The target is an acylphosphatase from Nitrososphaerota, or possibly one domain of that protein. The site is a patch formed mainly by loops and a helix, and the binder is a nanobody.

Target sequence: MNARLIITGNVQGVGFRAFVRNRAIKNNITGWVKNLDDGSVEALLSGSQENLDKLIEITRRGTPWSKVSDVVVTYSEDQKEYSLFEIIS

Starting nanobody: QVQLVESGGGVVQPGRSLRLSCAASGFTIGSYLTGWYRQAPGKQRELVASIDANDGRTYYADSVKGRFTISRDNSKNTMYLQMNSLKPEDTAVYYCAKEKSDDYGDDDIVWGQGTQVTVSS

Predicted structure:
Amino acid sequence: MNARLIITGNVQGVGFRAFVRNRAIKNNITGWVKNLDDGSVEALLSGSQENLDKLIEITRRGTPWSKVSDVVVTYSEDQKEYSLFEIIS
Amino acid sequence: QVQLVESGGGVVQPGRSLRLSCAASGFTIGSYLTGWYRQAPGKQRELVASIDANDGRTYYADSVKGRFTISRDNSKNTMYLQMNSLKPEDTAVYYCAKEKSDDYGDDDIVWGQGTQVTVSS
């Protein structure tokens, strides 16, 4: 199962992509995360629905360095597989 | 061991400039998220500026955008905060900060000792 996230707030320049990658790895999630030109962060998450829901909740809480305003989630049954979780600049 | 040592604070008149330095030891400053927090009397510590390890992208609080510039010199293992057009509202203790090395657990912050900046007429 795949989930696509658009994360808004004070989320660029504060180590947010590394935070997402590290927590994705811990939750057996593959995919990618990147900064968008509008100041938001986009992520594609691939894993079990249980693990995706855990990571999405972790992402909503954010870190002491960031301020997450919203997380828009789109699920997909497309089982495109990723071997790693990558930060795409 | 990890250390962060701030310098460059002082007493200045409004409209003047200061440059804060943060000398790092025990880690490579360019490999971690680092930044500056400040704490005014009676207020909570707030993030002022940060610089991302991955791509060097910066963040600034709205109250300092256009006036403050964060930078680092990897050859000196030192981070800087250039503070221009200082206002009385910028009066605070300024702390250098580093993300703790990520392991399983909380995202704690490693703090320096702080340097006082006082802006008064």
């Amino acid at each position: 199962m795949n989930a696509r996230l658009i994360i808004t707030g004070n989320v660029q320049g504060v180590g947010f992509r590394a935070f997402v990658r590290n927590r994705a790895i811990k939750n057996n999630i593959t995919g990618w995360v990147k900064n968008l030109d509008d100041g938001s962060v986009e992520a594609l998450l691939s894993g079990s629905q249980e693990n995706l829901d855990k990571l999405i909740e972790i992402t909503r809480r954010g870190t002491p360095w960031s301020k997450v305003s919203d997380v828009v989630v789109t699920y997909s049954e497309d089982q495109k597989e990723y071997s790693l979780f990558e930060i795409i600049s | 061991q990890v250390q962060l040592v701030e310098s460059g604070g002082g007493v200045v008149q409004p409209g003047r400039s200061l440059r804060l330095s943060c000398a790092a030891s025990g880690f490579t400053i360019g490999s971690y998220l680092t930044g500056w927090y400040r704490q005014a009397p009676g207020k909570q510590r707030e993030l002022v500026a940060s610089i991302d390890a991955n791509d060097g992208r910066t963040y600034y609080a709205d109250s300092v955008k256009g006036r403050f510039t964060i930078s680092r010199d990897n050859s000196k293992n030192t981070m800087y905060l250039q503070m221009n057009s200082l206002k009385p509202e910028d009066t605070a203790v300024y702390y250098c900060a580093k993300e703790k090395s990520d392991d399983y657990g909380d995202d704690d912050i490693v703090w320096g000792q702080g340097t006082q900046v006082t802006v008064s007429s």

The site includes the target's Asn10–Gly15 loop, a largely basic helix face spanning Arg17 to Lys26, and a loop bearing Pro64 and Trp65. Numbering is sequential along each chain, not by an antibody scheme, and all mutations are in the binder. Every structure, gain and loss described here is a computational estimate rather than a measurement.

## Trial 1: Glu99Asn

For binding to the target, Glu99Asn in CDR3 is predicted to be highly beneficial. Both side chains lie against target Trp65, but asparagine adds a hydrogen bond to it, suggesting that a short neutral amide suits the indole better than a carboxylate. Although binder Asp52 loses its salt bridge with target Arg17, the variant becomes the current lead.

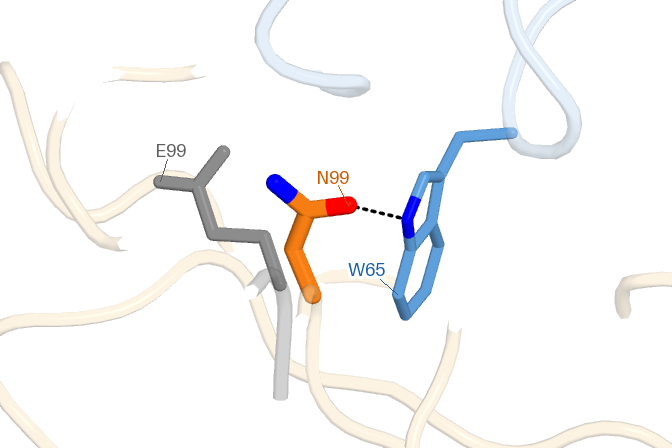
Glu99Asn beside target Trp65, with the old side chain gray, the new one orange and the target blue. The close-ups each come from a single predicted structure, whose polar contacts are dashed; some don't hold up in repeat predictions, and the text doesn't count them.

## Trial 2: Asp55Ser

With Asp55Ser in CDR2, predicted binding is far weaker than for the current lead. The aspartate forms a salt bridge with target Arg17, which neutral serine cannot do. That probably explains the decline, although the variant cannot be placed reliably on the target.

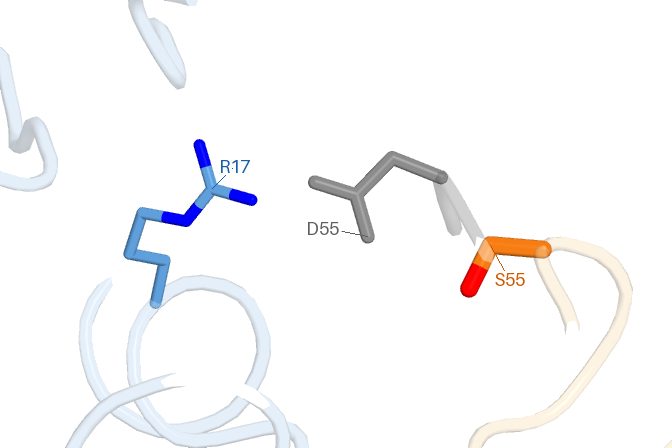
Asp55Ser with target Arg17.

## Trial 3: Asn99Tyr

Asn99Tyr sends predicted affinity sharply down. The mutation removes the amide that hydrogen-bonds to target Trp65, and the resulting binding mode is uncertain. A tyrosine ring may be too large for the space beside the indole.

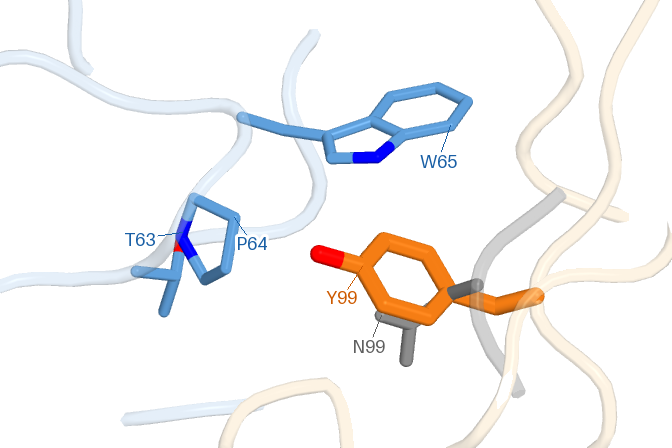
Asn99Tyr with target Thr63, Pro64 and Trp65.

## Trial 4: Asn99Ser

Once Asn99Ser is introduced, the nanobody is expected to bind more weakly. Serine only grazes target Trp65, giving up asparagine's packing and hydrogen bond, presumably because it is too short. Binder Tyr104 also loses a backbone hydrogen bond to target Arg23.

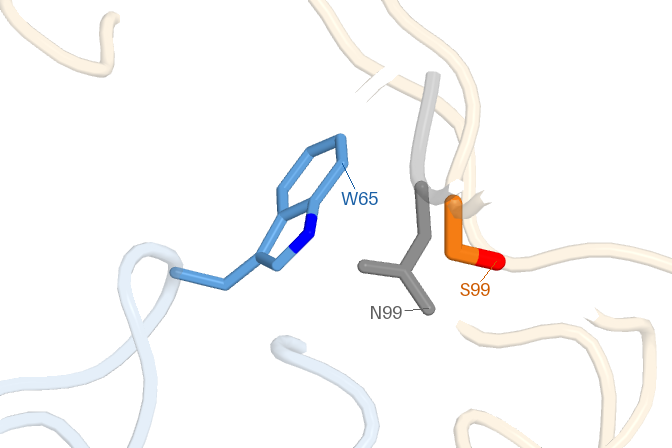
Asn99Ser with target Trp65.

## Trial 5: Ile109Tyr

Ile109Tyr in CDR3 is predicted to harm binding. Isoleucine rests against target Pro64 and Trp65, whereas tyrosine packs against and hydrogen-bonds to Trp65 alone. Among other shifts, binder Tyr37 loses its hydrogen bond to the Pro64 backbone, so reduced contact with the proline may outweigh the gains.

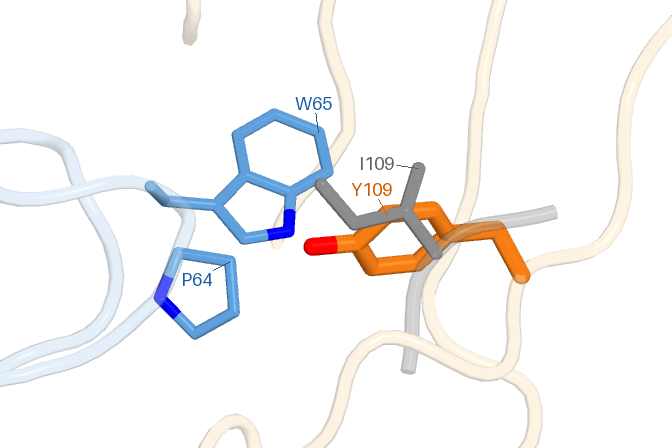
Ile109Tyr with target Pro64 and Trp65.

## Trial 6: Tyr59Arg

With Tyr59Arg in CDR2, computed binding is much weaker than for the current lead. Arginine keeps the hydrogen bond to target Asn10 and the packing against Asn10 and Val14, but loses Gly13. Binder Ala97 also parts from target Trp65. A flat ring probably covers the glycine better than a flexible, charged chain.

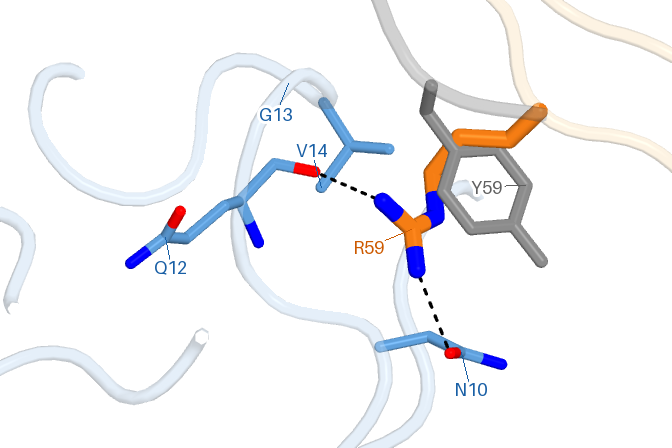
Tyr59Arg with target Asn10, Gln12, Gly13 and Val14.

## Trial 7: Asp52Asn

For Asp52Asn in CDR2, predicted affinity falls steeply. In the current lead, aspartate hydrogen-bonds to the backbone of target Gly15, while the variant yields no dependable complex. Because the two side chains are similar in size, the negative charge likely matters near the target's backbone amides and Arg17.

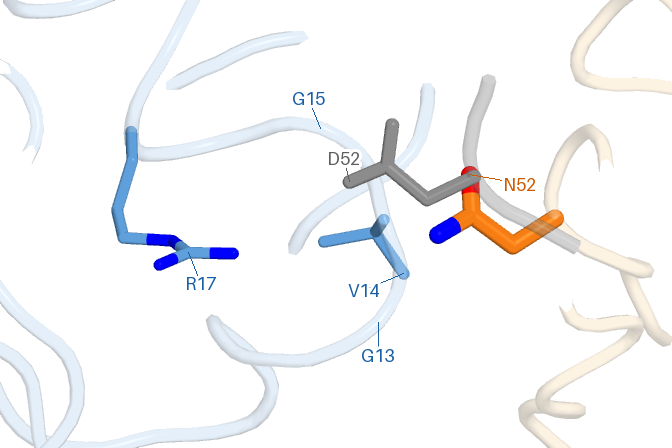
Asp52Asn with target Gly13, Val14, Gly15 and Arg17.

## Trial 8: Ile109Pro

Introducing Ile109Pro gives a far weaker predicted binder. Proline still contacts target Pro64 and Trp65, but binder Tyr104 and Asp107 lose their bonds to target Arg23, which pairs with binder Asp106 instead. Proline's constrained backbone may reshape CDR3 unfavorably.

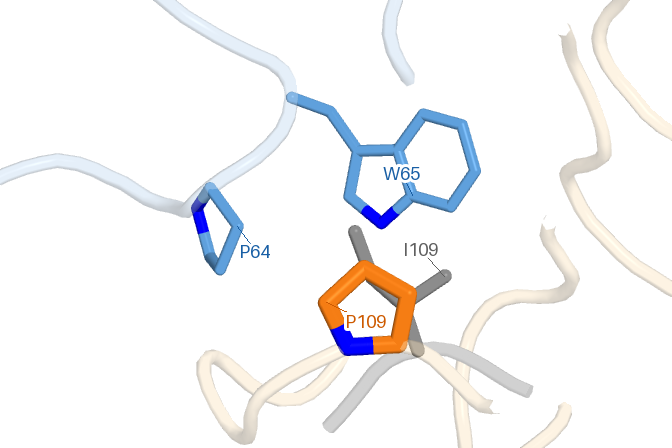
Ile109Pro with target Pro64 and Trp65.

## Trial 9: Lys98Asn

Lys98Asn in CDR3 is computed to be harmful to binding. Neither residue makes more than marginal contact with target Trp65, so the effect is probably indirect. Despite some new contacts elsewhere, hydrogen bonds from binder Tyr37 to target Pro64 and from binder Tyr104 to target Arg23 disappear.

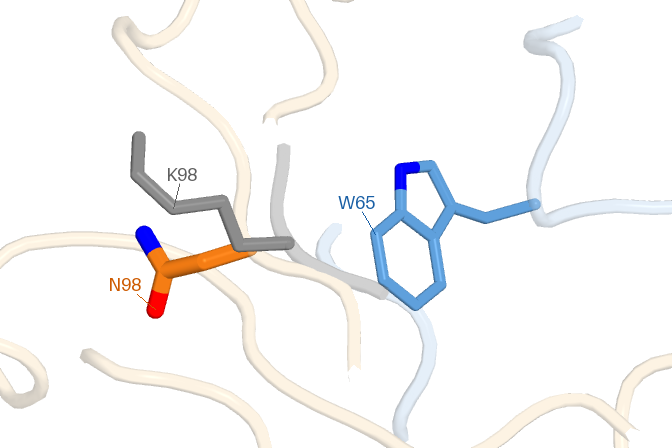
Lys98Asn with target Trp65.

## Trial 10: Ala97Leu

With Ala97Leu in CDR3, modelled binding is weaker than for the current lead. Leucine retains alanine's contact with target Trp65, but the nanobody shifts, and its Ser50 and Asp52 lose hydrogen bonds to the backbone of target Gly13 and Gly15. The added bulk appears to displace the binder.

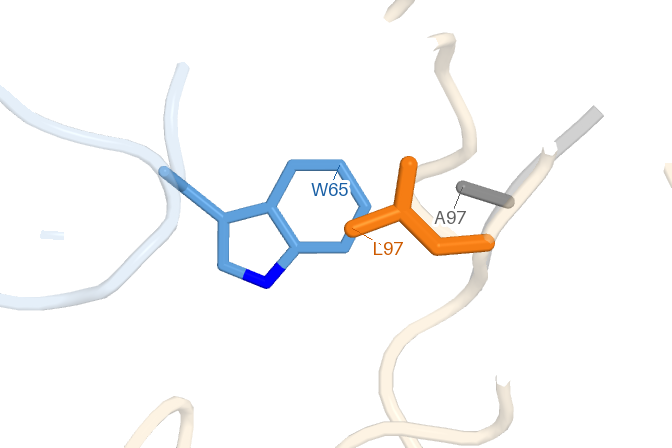
Ala97Leu with target Trp65.

## Trial 11: Gly35Lys

Gly35Lys in CDR1 lowers predicted affinity greatly. Glycine sits just within reach of target Trp65, and the lysine variant has no well-defined placement. There may be no room for a long, charged side chain beside the indole.

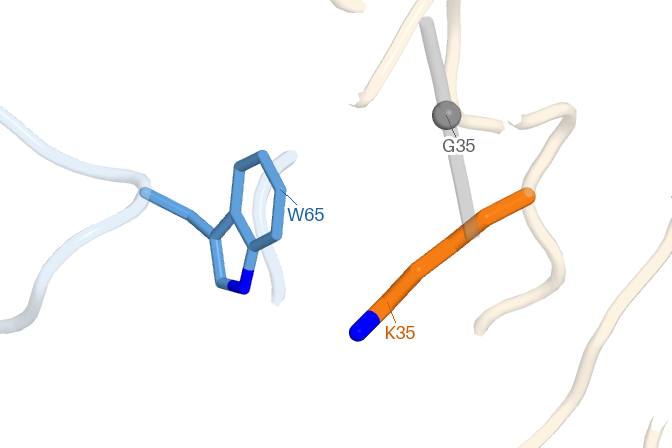
Gly35Lys with target Trp65.

## Trial 12: Asp52Tyr

Once Asp52Tyr is introduced, the nanobody becomes a much weaker predicted binder. The carboxylate that bonds to the target Gly15 backbone is gone, and the new contacts are uncertain. As with asparagine, loss of charge is a plausible cause, here perhaps compounded by bulk.

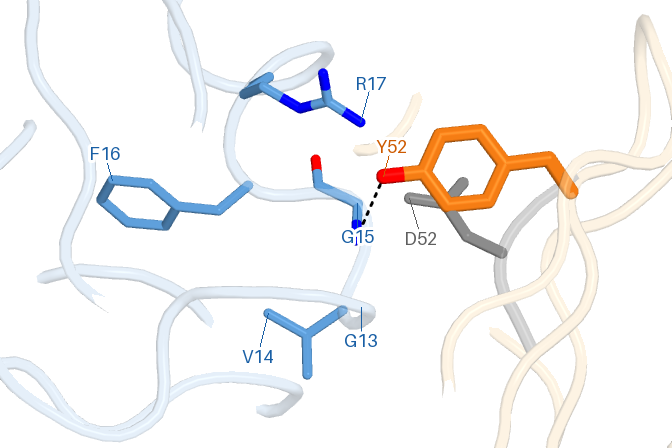
Asp52Tyr with target Gly13 through Arg17.

## Trial 13: Ser50Asp

Ser50Asp in CDR2 is predicted to be very harmful to binding. Serine links the target's loops, hydrogen-bonding to the Gly13 backbone while touching Trp65. The variant cannot be positioned with confidence, possibly because aspartate lacks the hydroxyl donor and would bury a charge.

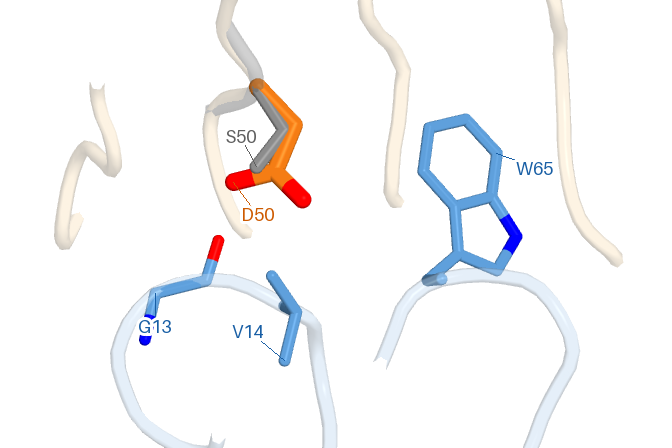
Ser50Asp, overlaid on the current lead's pose, with target Gly13, Val14 and Trp65.

## Trial 14: Tyr59Gly

With Tyr59Gly in place, expected binding is far weaker than for the current lead. Glycine merely brushes target Gln12 and Gly13, giving up the hydrogen bond to Asn10 and the packing across Asn10, Gly13 and Val14. Like the arginine variant, this points to a need for the ring.

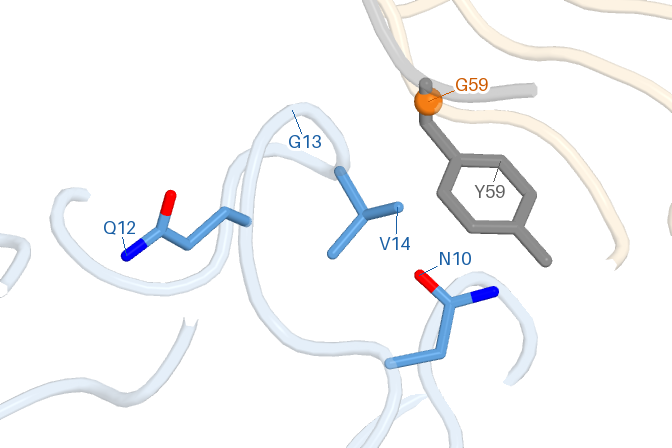
Tyr59Gly with target Asn10, Gln12, Gly13 and Val14.

## Trial 15: Asn54Arg

For Asn54Arg in CDR2, computed affinity goes down. Asparagine scarcely reaches target Ala18 and Ile87, whereas arginine packs against Ile87. The contacts do not explain the decline.

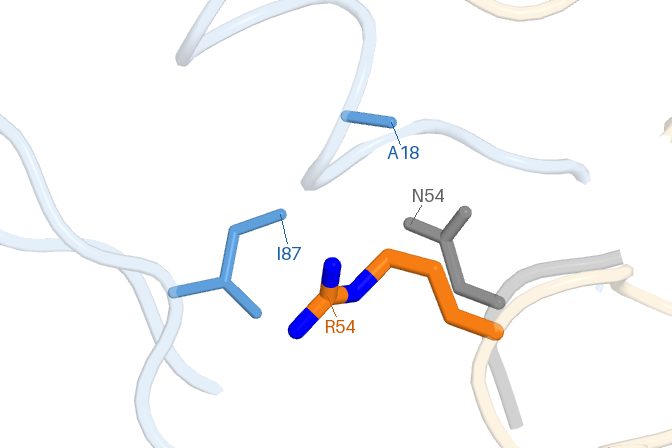
Asn54Arg with target Ala18 and Ile87.

## Trial 16: Gly105Asp

Introducing Gly105Asp in CDR3 gives a tighter predicted binder. Glycine only skims the target helix, whereas aspartate hydrogen-bonds to its Asn22 and forms a salt bridge with its Lys26. This charge complementarity apparently outweighs a lost hydrogen bond between binder Asp52 and target Gly15. The mutation joins Glu99Asn in the current lead.

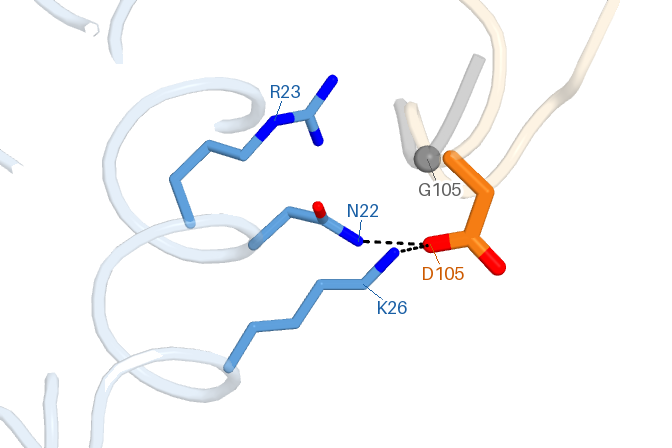
Gly105Asp with target Asn22, Arg23 and Lys26.

## Trial 17: Arg57Tyr

Arg57Tyr in CDR2 is predicted to benefit binding. Arginine contacts target Gly13, while tyrosine lies against target Arg17 and Asn35. The ring may help by offering Arg17 an aromatic surface and removing a nearby like charge. The mutation is carried forward.

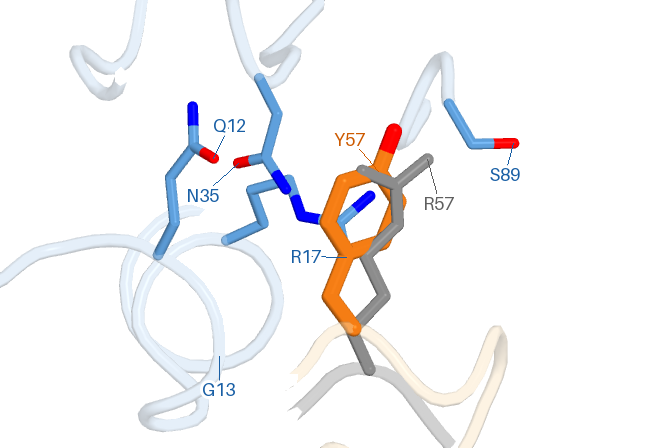
Arg57Tyr with target Gln12, Gly13, Arg17, Asn35 and Ser89.

## Trial 18: Thr34Tyr

With Thr34Tyr in CDR1, predicted binding is much weaker than for the current lead. Neither side chain appreciably engages target Trp65. However, binder Asn99 loses its hydrogen bond to that tryptophan, and binder Asp52 loses its contacts with target Gly13 and Arg17, suggesting that the larger residue disturbs neighboring loops.

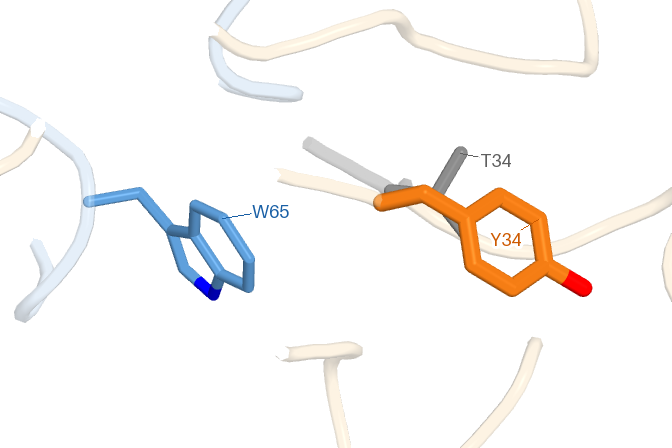
Thr34Tyr with target Trp65.

## Final design

The best design combines Arg57Tyr, Glu99Asn and Gly105Asp. It is predicted to bind far better than the starting nanobody, and its interface is modelled with confidence.

Final sequence: QVQLVESGGGVVQPGRSLRLSCAASGFTIGSYLTGWYRQAPGKQRELVASIDANDGYTYYADSVKGRFTISRDNSKNTMYLQMNSLKPEDTAVYYCAKNKSDDYDDDDIVWGQGTQVTVSS

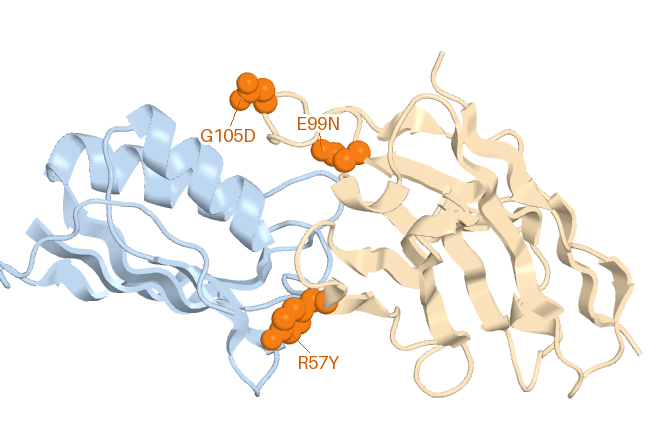
The final complex, with the target pale blue, the binder pale orange and side chains that differ from the start as orange spheres.

## What the target wants

Around target Trp65, the predictions favor a close-fitting, uncharged pocket. Binder Leu33, Tyr37, Leu47, Ala97 and Ile109 line it, with isoleucine also reaching target Pro64. At binder position 99, a hydrogen-bonding asparagine outperforms glutamate, serine and tyrosine.

Along target Asn10 to Arg17, they favor a binder with a small hydroxyl at position 50, carboxylates at 52 and 55, and tyrosines at 57 and 59. On the helix, binder Tyr104 covers target Ala18 and Phe19, and an aspartate at binder position 105 is favored opposite target Asn22 and Lys26.

The predictions disfavor neutralizing binder Asp52 or Asp55, charging position 50, removing the ring at 59, and placing bulky residues at 34, 35 or 97. They also disfavor arginine at 54, asparagine at 98, and proline or tyrosine at 109. Even positions with little direct contact can lower predicted affinity when mutated.